# Binder recognition of a Streptomyces thioesterase

The target is a thioesterase from Streptomyces.

Target sequence: MATRRSYWAPLRSRIGDVDSNQHVNFIALATWYDEAVAAFTLDTIGTPVGGSVPDLPPWSYQIQYLGEVTYPGNYEVALTVRSVDTGSVHYELGVFRSGTCLGVADAIGPPGKLRASH

Starting minibinder sequence: ILRLRPDAINAFVVRDPAGRLRGAAVRPSDPRNLEPLDEAARLYRLRVPVTFPGDDEPVVFESIVVLE

A model of the two together, with the target as the first chain:
Amino acid sequence: MATRRSYWAPLRSRIGDVDSNQHVNFIALATWYDEAVAAFTLDTIGTPVGGSVPDLPPWSYQIQYLGEVTYPGNYEVALTVRSVDTGSVHYELGVFRSGTCLGVADAIGPPGKLRASH
Amino acid sequence: ILRLRPDAINAFVVRDPAGRLRGAAVRPSDPRNLEPLDEAARLYRLRVPVTFPGDDEPVVFESIVVLE
């Protein structure tokens, strides 16, 4: 059964994402996950006039690095909605390069428009 | 329930009221942040205090984790 699909977004590391060791720091990685959540929300609710998605980013992330994320590089971020409660949404995220998982994250944020109509 | 991997770098990040991301890294082997709930099931309560610049009090992350 393939009824639950991960959302995938391509991302490119930027020089501003890295520290002096050329590793993407965890604050920058959280912004990559922000981008994935925003892209997922736009795909789910469309592109509203005025761009409302950035108004509802996650409140928190728990991030684990499994390998090095560096600059330059092309990556893919996967997102799955793990659960939706009355007051929150739990996302599971991962960052990949060439099929290898380099990090995972759990994010908690407002439900926003994911459950406003349903 | 989050998975805590002892050989991975773990970071906890919150968004402050101004929308800025702030966080702290937690060493997998540091027991100060982990309270056992069921050691046979490797379940713990994770508490990570994060102090934002300009604030006097930390914000505490709490989660239930499985130590892998």

All structures and binding effects described here are predicted by computation, and none has been measured in a laboratory.

## Binder strands 1 and 2 near the target's helical residues

Trial 1 changes the binder's R to Y at position 3 and R to A at position 15, and the modelled interaction gets weaker. In the parent, the best design so far, loop residue R3 hydrogen-bonds through its backbone to target Q64. Binder R15, on strand 1, forms a salt bridge with the target's D34, lies against its P57 and W59, and hydrogen-bonds to its backbone at P58 and W59. The variant cannot be placed reliably, and the effects of the two changes cannot be separated.

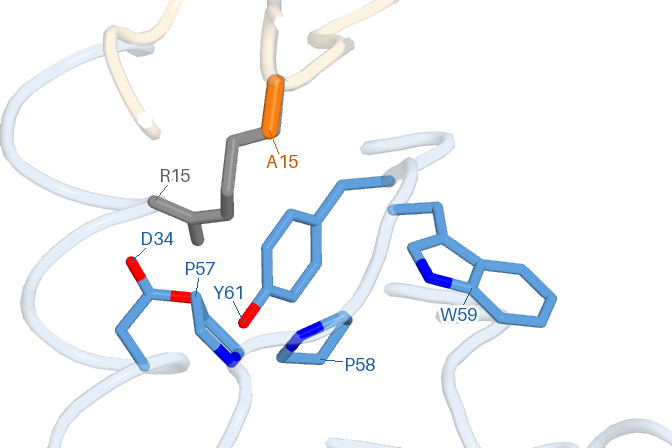
R to A at binder position 15, with the old side chain in gray, the new one in orange, and target D34, P57, P58, W59 and Y61 in blue. The close-ups each come from a single predicted structure, whose polar contacts are dashed; only those that persist from model to model count as bonds in the text.

Trial 2, R to I at position 22, leaves predicted binding about the same. Either side chain on strand 2 only grazes target I27, so the charge here probably matters little to the interface. The starting design remains the parent.

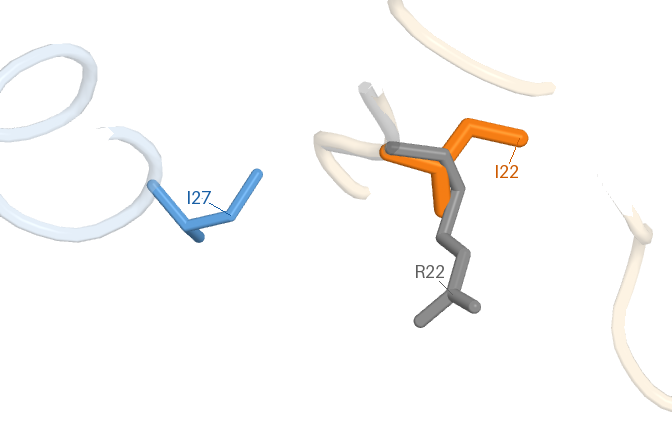
R to I at binder position 22, beside target I27.

Trial 3 changes R to I at position 15 and is expected to hurt. No dependable model of the complex emerges, but this time the loss belongs to position 15 alone. Isoleucine has neither the charge to pair with target D34 nor a side-chain hydrogen-bond donor, which may explain it.

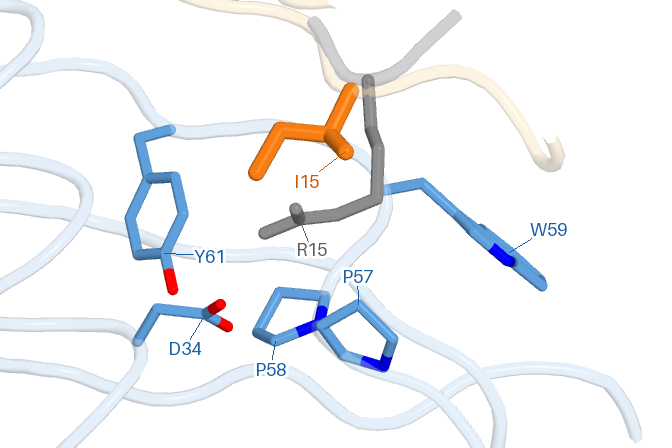
R to I at binder position 15, with target D34, P57, P58 and W59.

Trial 4, L to R at position 21, is a predicted loss. The parent's leucine, on strand 2, rests against the target's helical residues I27, A30 and T31. Trading that nonpolar contact for a charge may be costly in this parent, although the variant's placement is too uncertain to show what the arginine does.

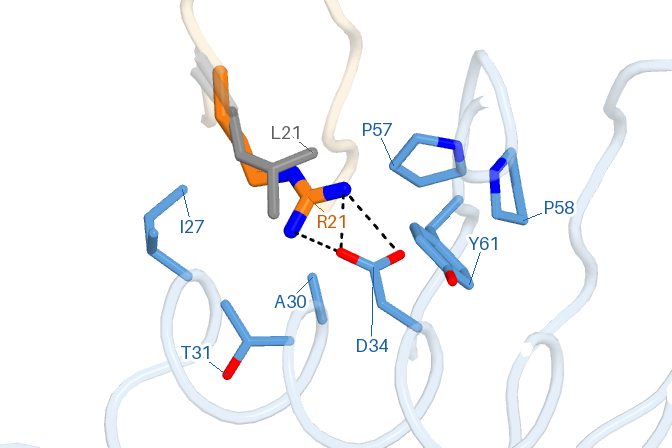
L to R at binder position 21, with target I27, A30, T31 and D34.

Trial 5 combines R to V at position 15 with G to W at position 23, and the modelled interaction gets much weaker. Binder G23, on strand 2, lightly brushes target F26 and I27 in the parent. Tryptophan may crowd that spot, while valine cannot make the arginine's salt bridge. With no trustworthy structure, the share of each change is unknown.

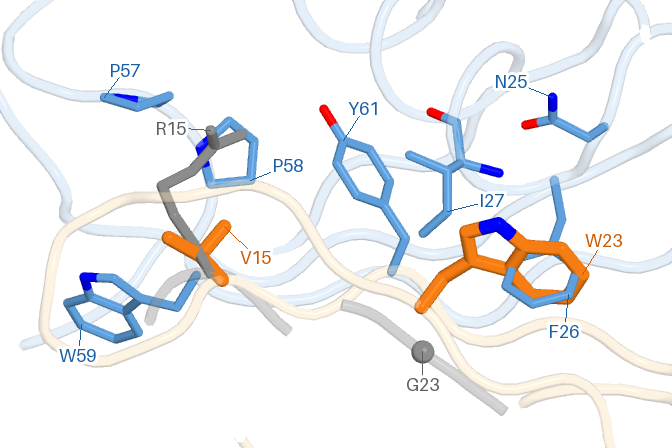
R to V at binder position 15 and G to W at position 23, overlaid on the parent's pose, with target F26, I27, P57 and W59.

## Around the target strand bearing Q62

Trial 6 changes L to Q at position 2 and F to R at position 12, for a predicted gain. Both old side chains simply lean on target Q62. The new glutamine, in a loop, hydrogen-bonds to target D106 and the Q62 backbone and contacts Q64. The new arginine, on strand 1, hydrogen-bonds to target S60 and Q62. Binder V14 and A25 also gain contacts with target S60 and F26, respectively.

Polar partners seem to suit this polar patch, though neither change can take the credit alone. Both are carried forward in the new parent.

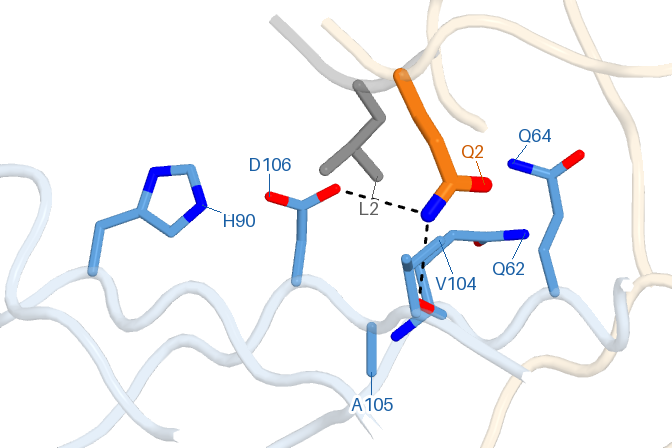
L to Q at binder position 2, with target Q62, Q64 and D106.

Trial 7, Q to E at position 2, is expected to hurt. Glutamate keeps only a faint contact with target Q62 and makes neither of the glutamine's hydrogen bonds, while binder V14 leaves target S60. The shapes are similar, but a carboxylate cannot donate hydrogen bonds as an amide does, and target D106 may repel it.

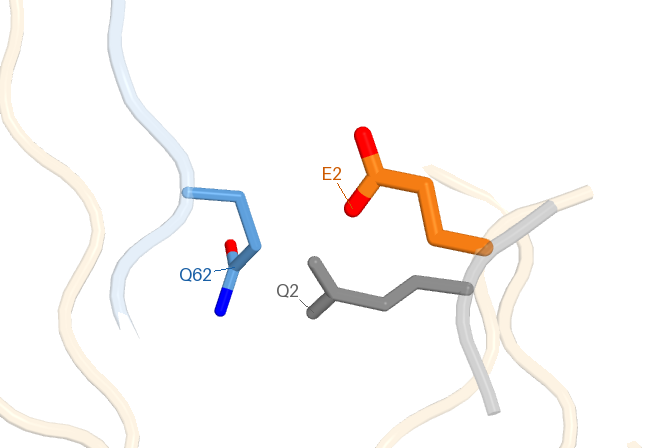
Q to E at binder position 2, with the parent overlaid on the variant's pose near target Q62.

Trial 8 changes A to W at position 11, and the predicted loss is large. This strand 1 residue keeps its contact with target F26 and its backbone pairing with I63, and it adds packing against Y65 and a backbone hydrogen bond to Q62. However, binder Q2 and N10 lose hydrogen bonds to target Q62, and binder R12 loses its bond to target S60, although all three gain packing. Accommodating the bulky ring probably disturbs the neighbouring polar contacts.

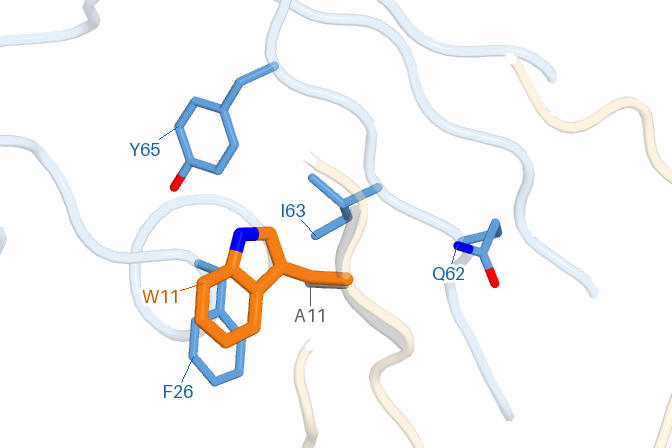
A to W at binder position 11, with target F26, Q62, I63 and Y65.

With N to V at position 10, in trial 9, the modelled interaction gets stronger. The asparagine's hydrogen bond to target Q62 gives way to packing against the same residue. Binder Q2 gains a hydrogen bond to target Q62 and packing against D106, while binder R12 trades its hydrogen bonds for packing against target Q62. Valine favors an extended backbone and may steady strand 1, making up for the lost bonds. This variant becomes the parent.

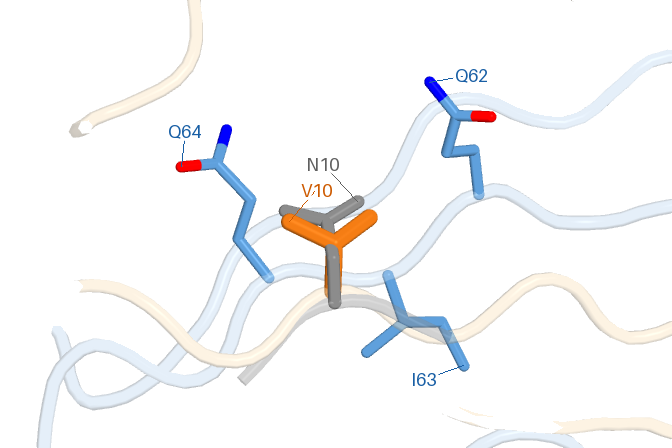
N to V at binder position 10, with target Q62, I63 and Q64.

Trial 10, L to F at position 46, is expected to help. From strand 4, leucine scarcely reaches target Q62, whereas phenylalanine lies against it, plausibly filling spare room with its broad ring. Binder I9 and V10 gain packing against target Y65 and Q64, respectively. Binder R12 recovers its hydrogen bond to target S60, though binder Q2 loses its bond to target D106. The change is kept in the parent.

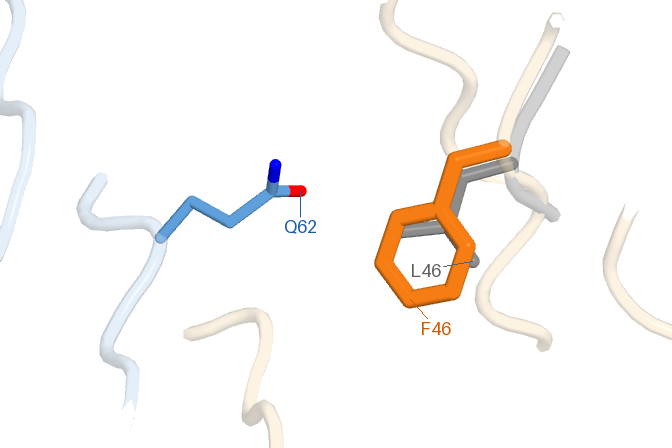
L to F at binder position 46, beside target Q62.

## The target surface from F26 to D34

Trial 11 changes R to K at position 15 and brings a large predicted loss. Lysine retains only the backbone pairing with target W59. The salt bridge to target D34, the hydrogen bond to P58 and the packing against P57 and W59 all disappear. Positive charge alone appears insufficient: arginine's longer reach and flat guanidinium group probably let it serve several partners at once.

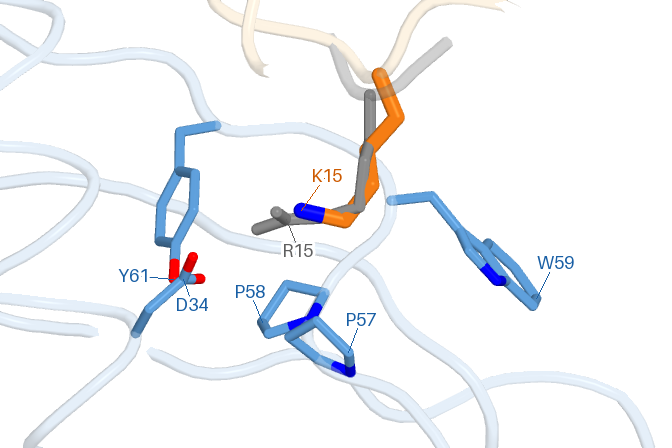
R to K at binder position 15, with target D34, P57, P58 and W59.

Trial 12 repeats L to R at position 21 on the present parent, and predicted binding is essentially unchanged. Leucine here contacts only target I27, while arginine lies against A30 and Y61 and forms a salt bridge with D34. Binder R15 loses its own bridge to that aspartate, so the interaction seems merely to change hands. The contrast with trial 4 suggests that the effect depends on the rest of the binder. The parent keeps its leucine.

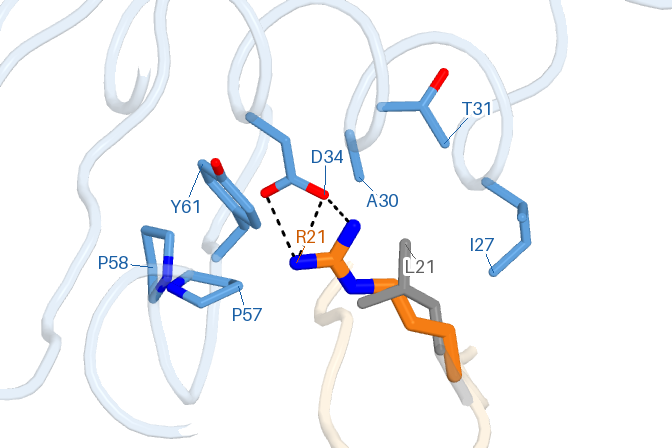
L to R at binder position 21, with target I27, A30, D34 and Y61.

In trial 13, G to E at position 23 makes the modelled interaction much weaker. Glutamate presses against target I27, which glycine only skims, and binder I9 shifts its packing from target Y65 to F26. The contacts alone do not explain so large a loss, but placing a charged side chain against a nonpolar patch may be costly.

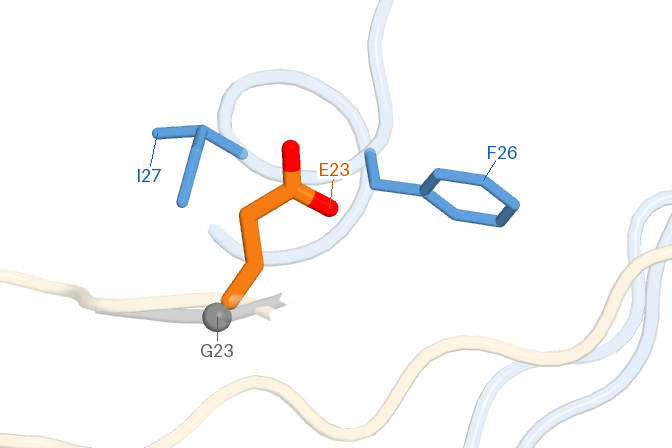
G to E at binder position 23, with target F26 and I27.

## The binder's N-terminal loop and the strands that follow

Trial 14, Q to I at position 2, is expected to hurt badly. Isoleucine still contacts target Q62 and D106, but the hydrogen bonds to the Q62 backbone and side chain are gone. Binder A8 also loses contact with target Q64, and binder R12 its bond to target S60. Together with the glutamate result, this suggests that the position needs the amide's hydrogen bonding more than its bulk.

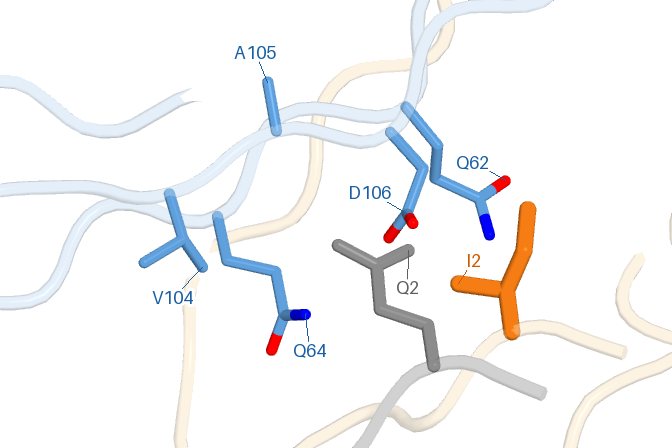
Q to I at binder position 2, with target Q62, Q64 and D106.

Trial 15 pairs I to Y at position 9 with G to L at position 23, for a large predicted loss. In the parent, loop residue I9 lies against target Y65 and pairs with its backbone, while binder G23 sits at the fringe of target F26 and I27. Both changes add bulk, so crowding is plausible, but the variant has no reliable bound arrangement and neither change can be singled out.

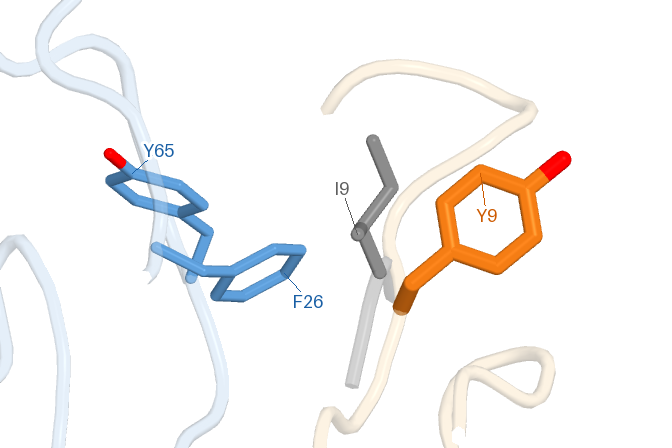
I to Y at binder position 9, with target F26 and Y65.

Trial 16 returns to R to I at position 22, and the modelled interaction holds about steady. As in trial 2, both residues make only marginal contact with target I27, consistent with a position at the edge of the interface. The change is not kept.

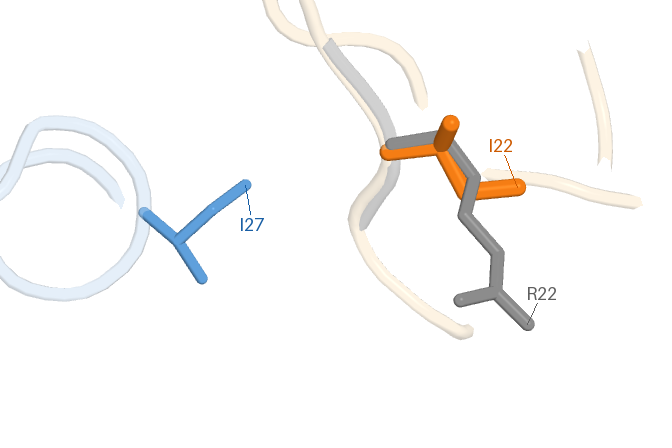
R to I at binder position 22, near target I27.

Trial 17 changes V to L at position 13, and the modelled interaction gets weaker. Valine, on strand 1, nestles against target F26, I27 and A30. Leucine preserves the backbone pairing with target Y61 but contacts only I27 of those three. Binder A8 and V10 also lose contact with target Q64, and binder I9 moves from target Y65 to F26. The longer, differently branched side chain probably fits less well and nudges its neighbours.

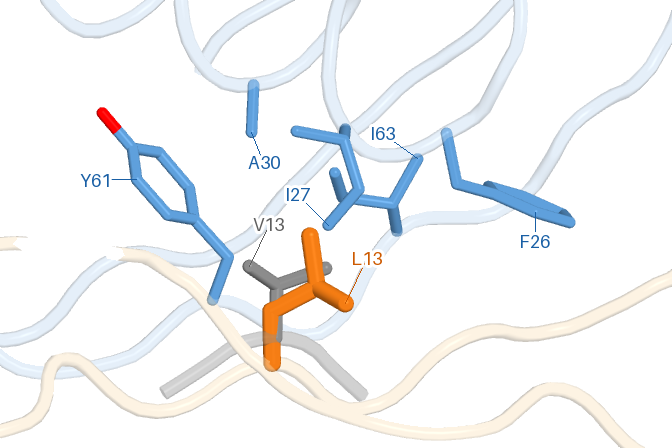
V to L at binder position 13, with target F26, I27, A30 and Y61.

## The whole interface

The best design is the one from trial 10, and its predicted binding is far stronger than that of the starting design. It carries L to Q at position 2, N to V at position 10, F to R at position 12 and L to F at position 46.

Final sequence: IQRLRPDAIVARVVRDPAGRLRGAAVRPSDPRNLEPLDEAARLYRFRVPVTFPGDDEPVVFESIVVLE

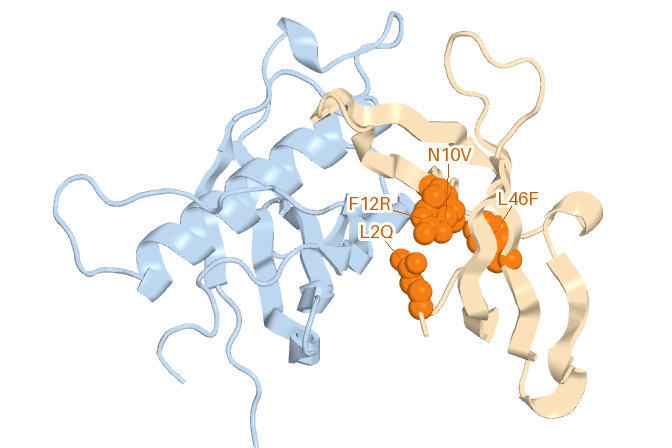
The final complex, with the target in pale blue, the binder in pale orange, and the side chains that differ from the start as orange spheres.

The predictions favor a binder that pairs edge to edge with the target's strand, using the backbone at positions 9, 11, 13 and 15 to meet target Y65, I63, Y61 and W59. Position 15 calls for arginine, which links target D34 with the stretch from P57 to W59. Near target F26 and I27, the preferred binder residues are compact: alanine at 11, valine at 13 and glycine at 23.

Around target Q62, the models favor a mixture of hydrogen bonding and close packing, with glutamine at binder position 2, valine at 10 and phenylalanine at 46. Arginine at 12 adds a hydrogen bond to target S60 and isoleucine at 9 rests against target Y65, though neither position is tested alone. Position 22 accepts arginine or isoleucine, while leucine is the safer choice at 21.

The changes to avoid, on these predictions, are replacing binder R15 (even with lysine), enlarging positions 11, 13 or 23, and exchanging the amide at position 2 for an acidic or purely nonpolar side chain.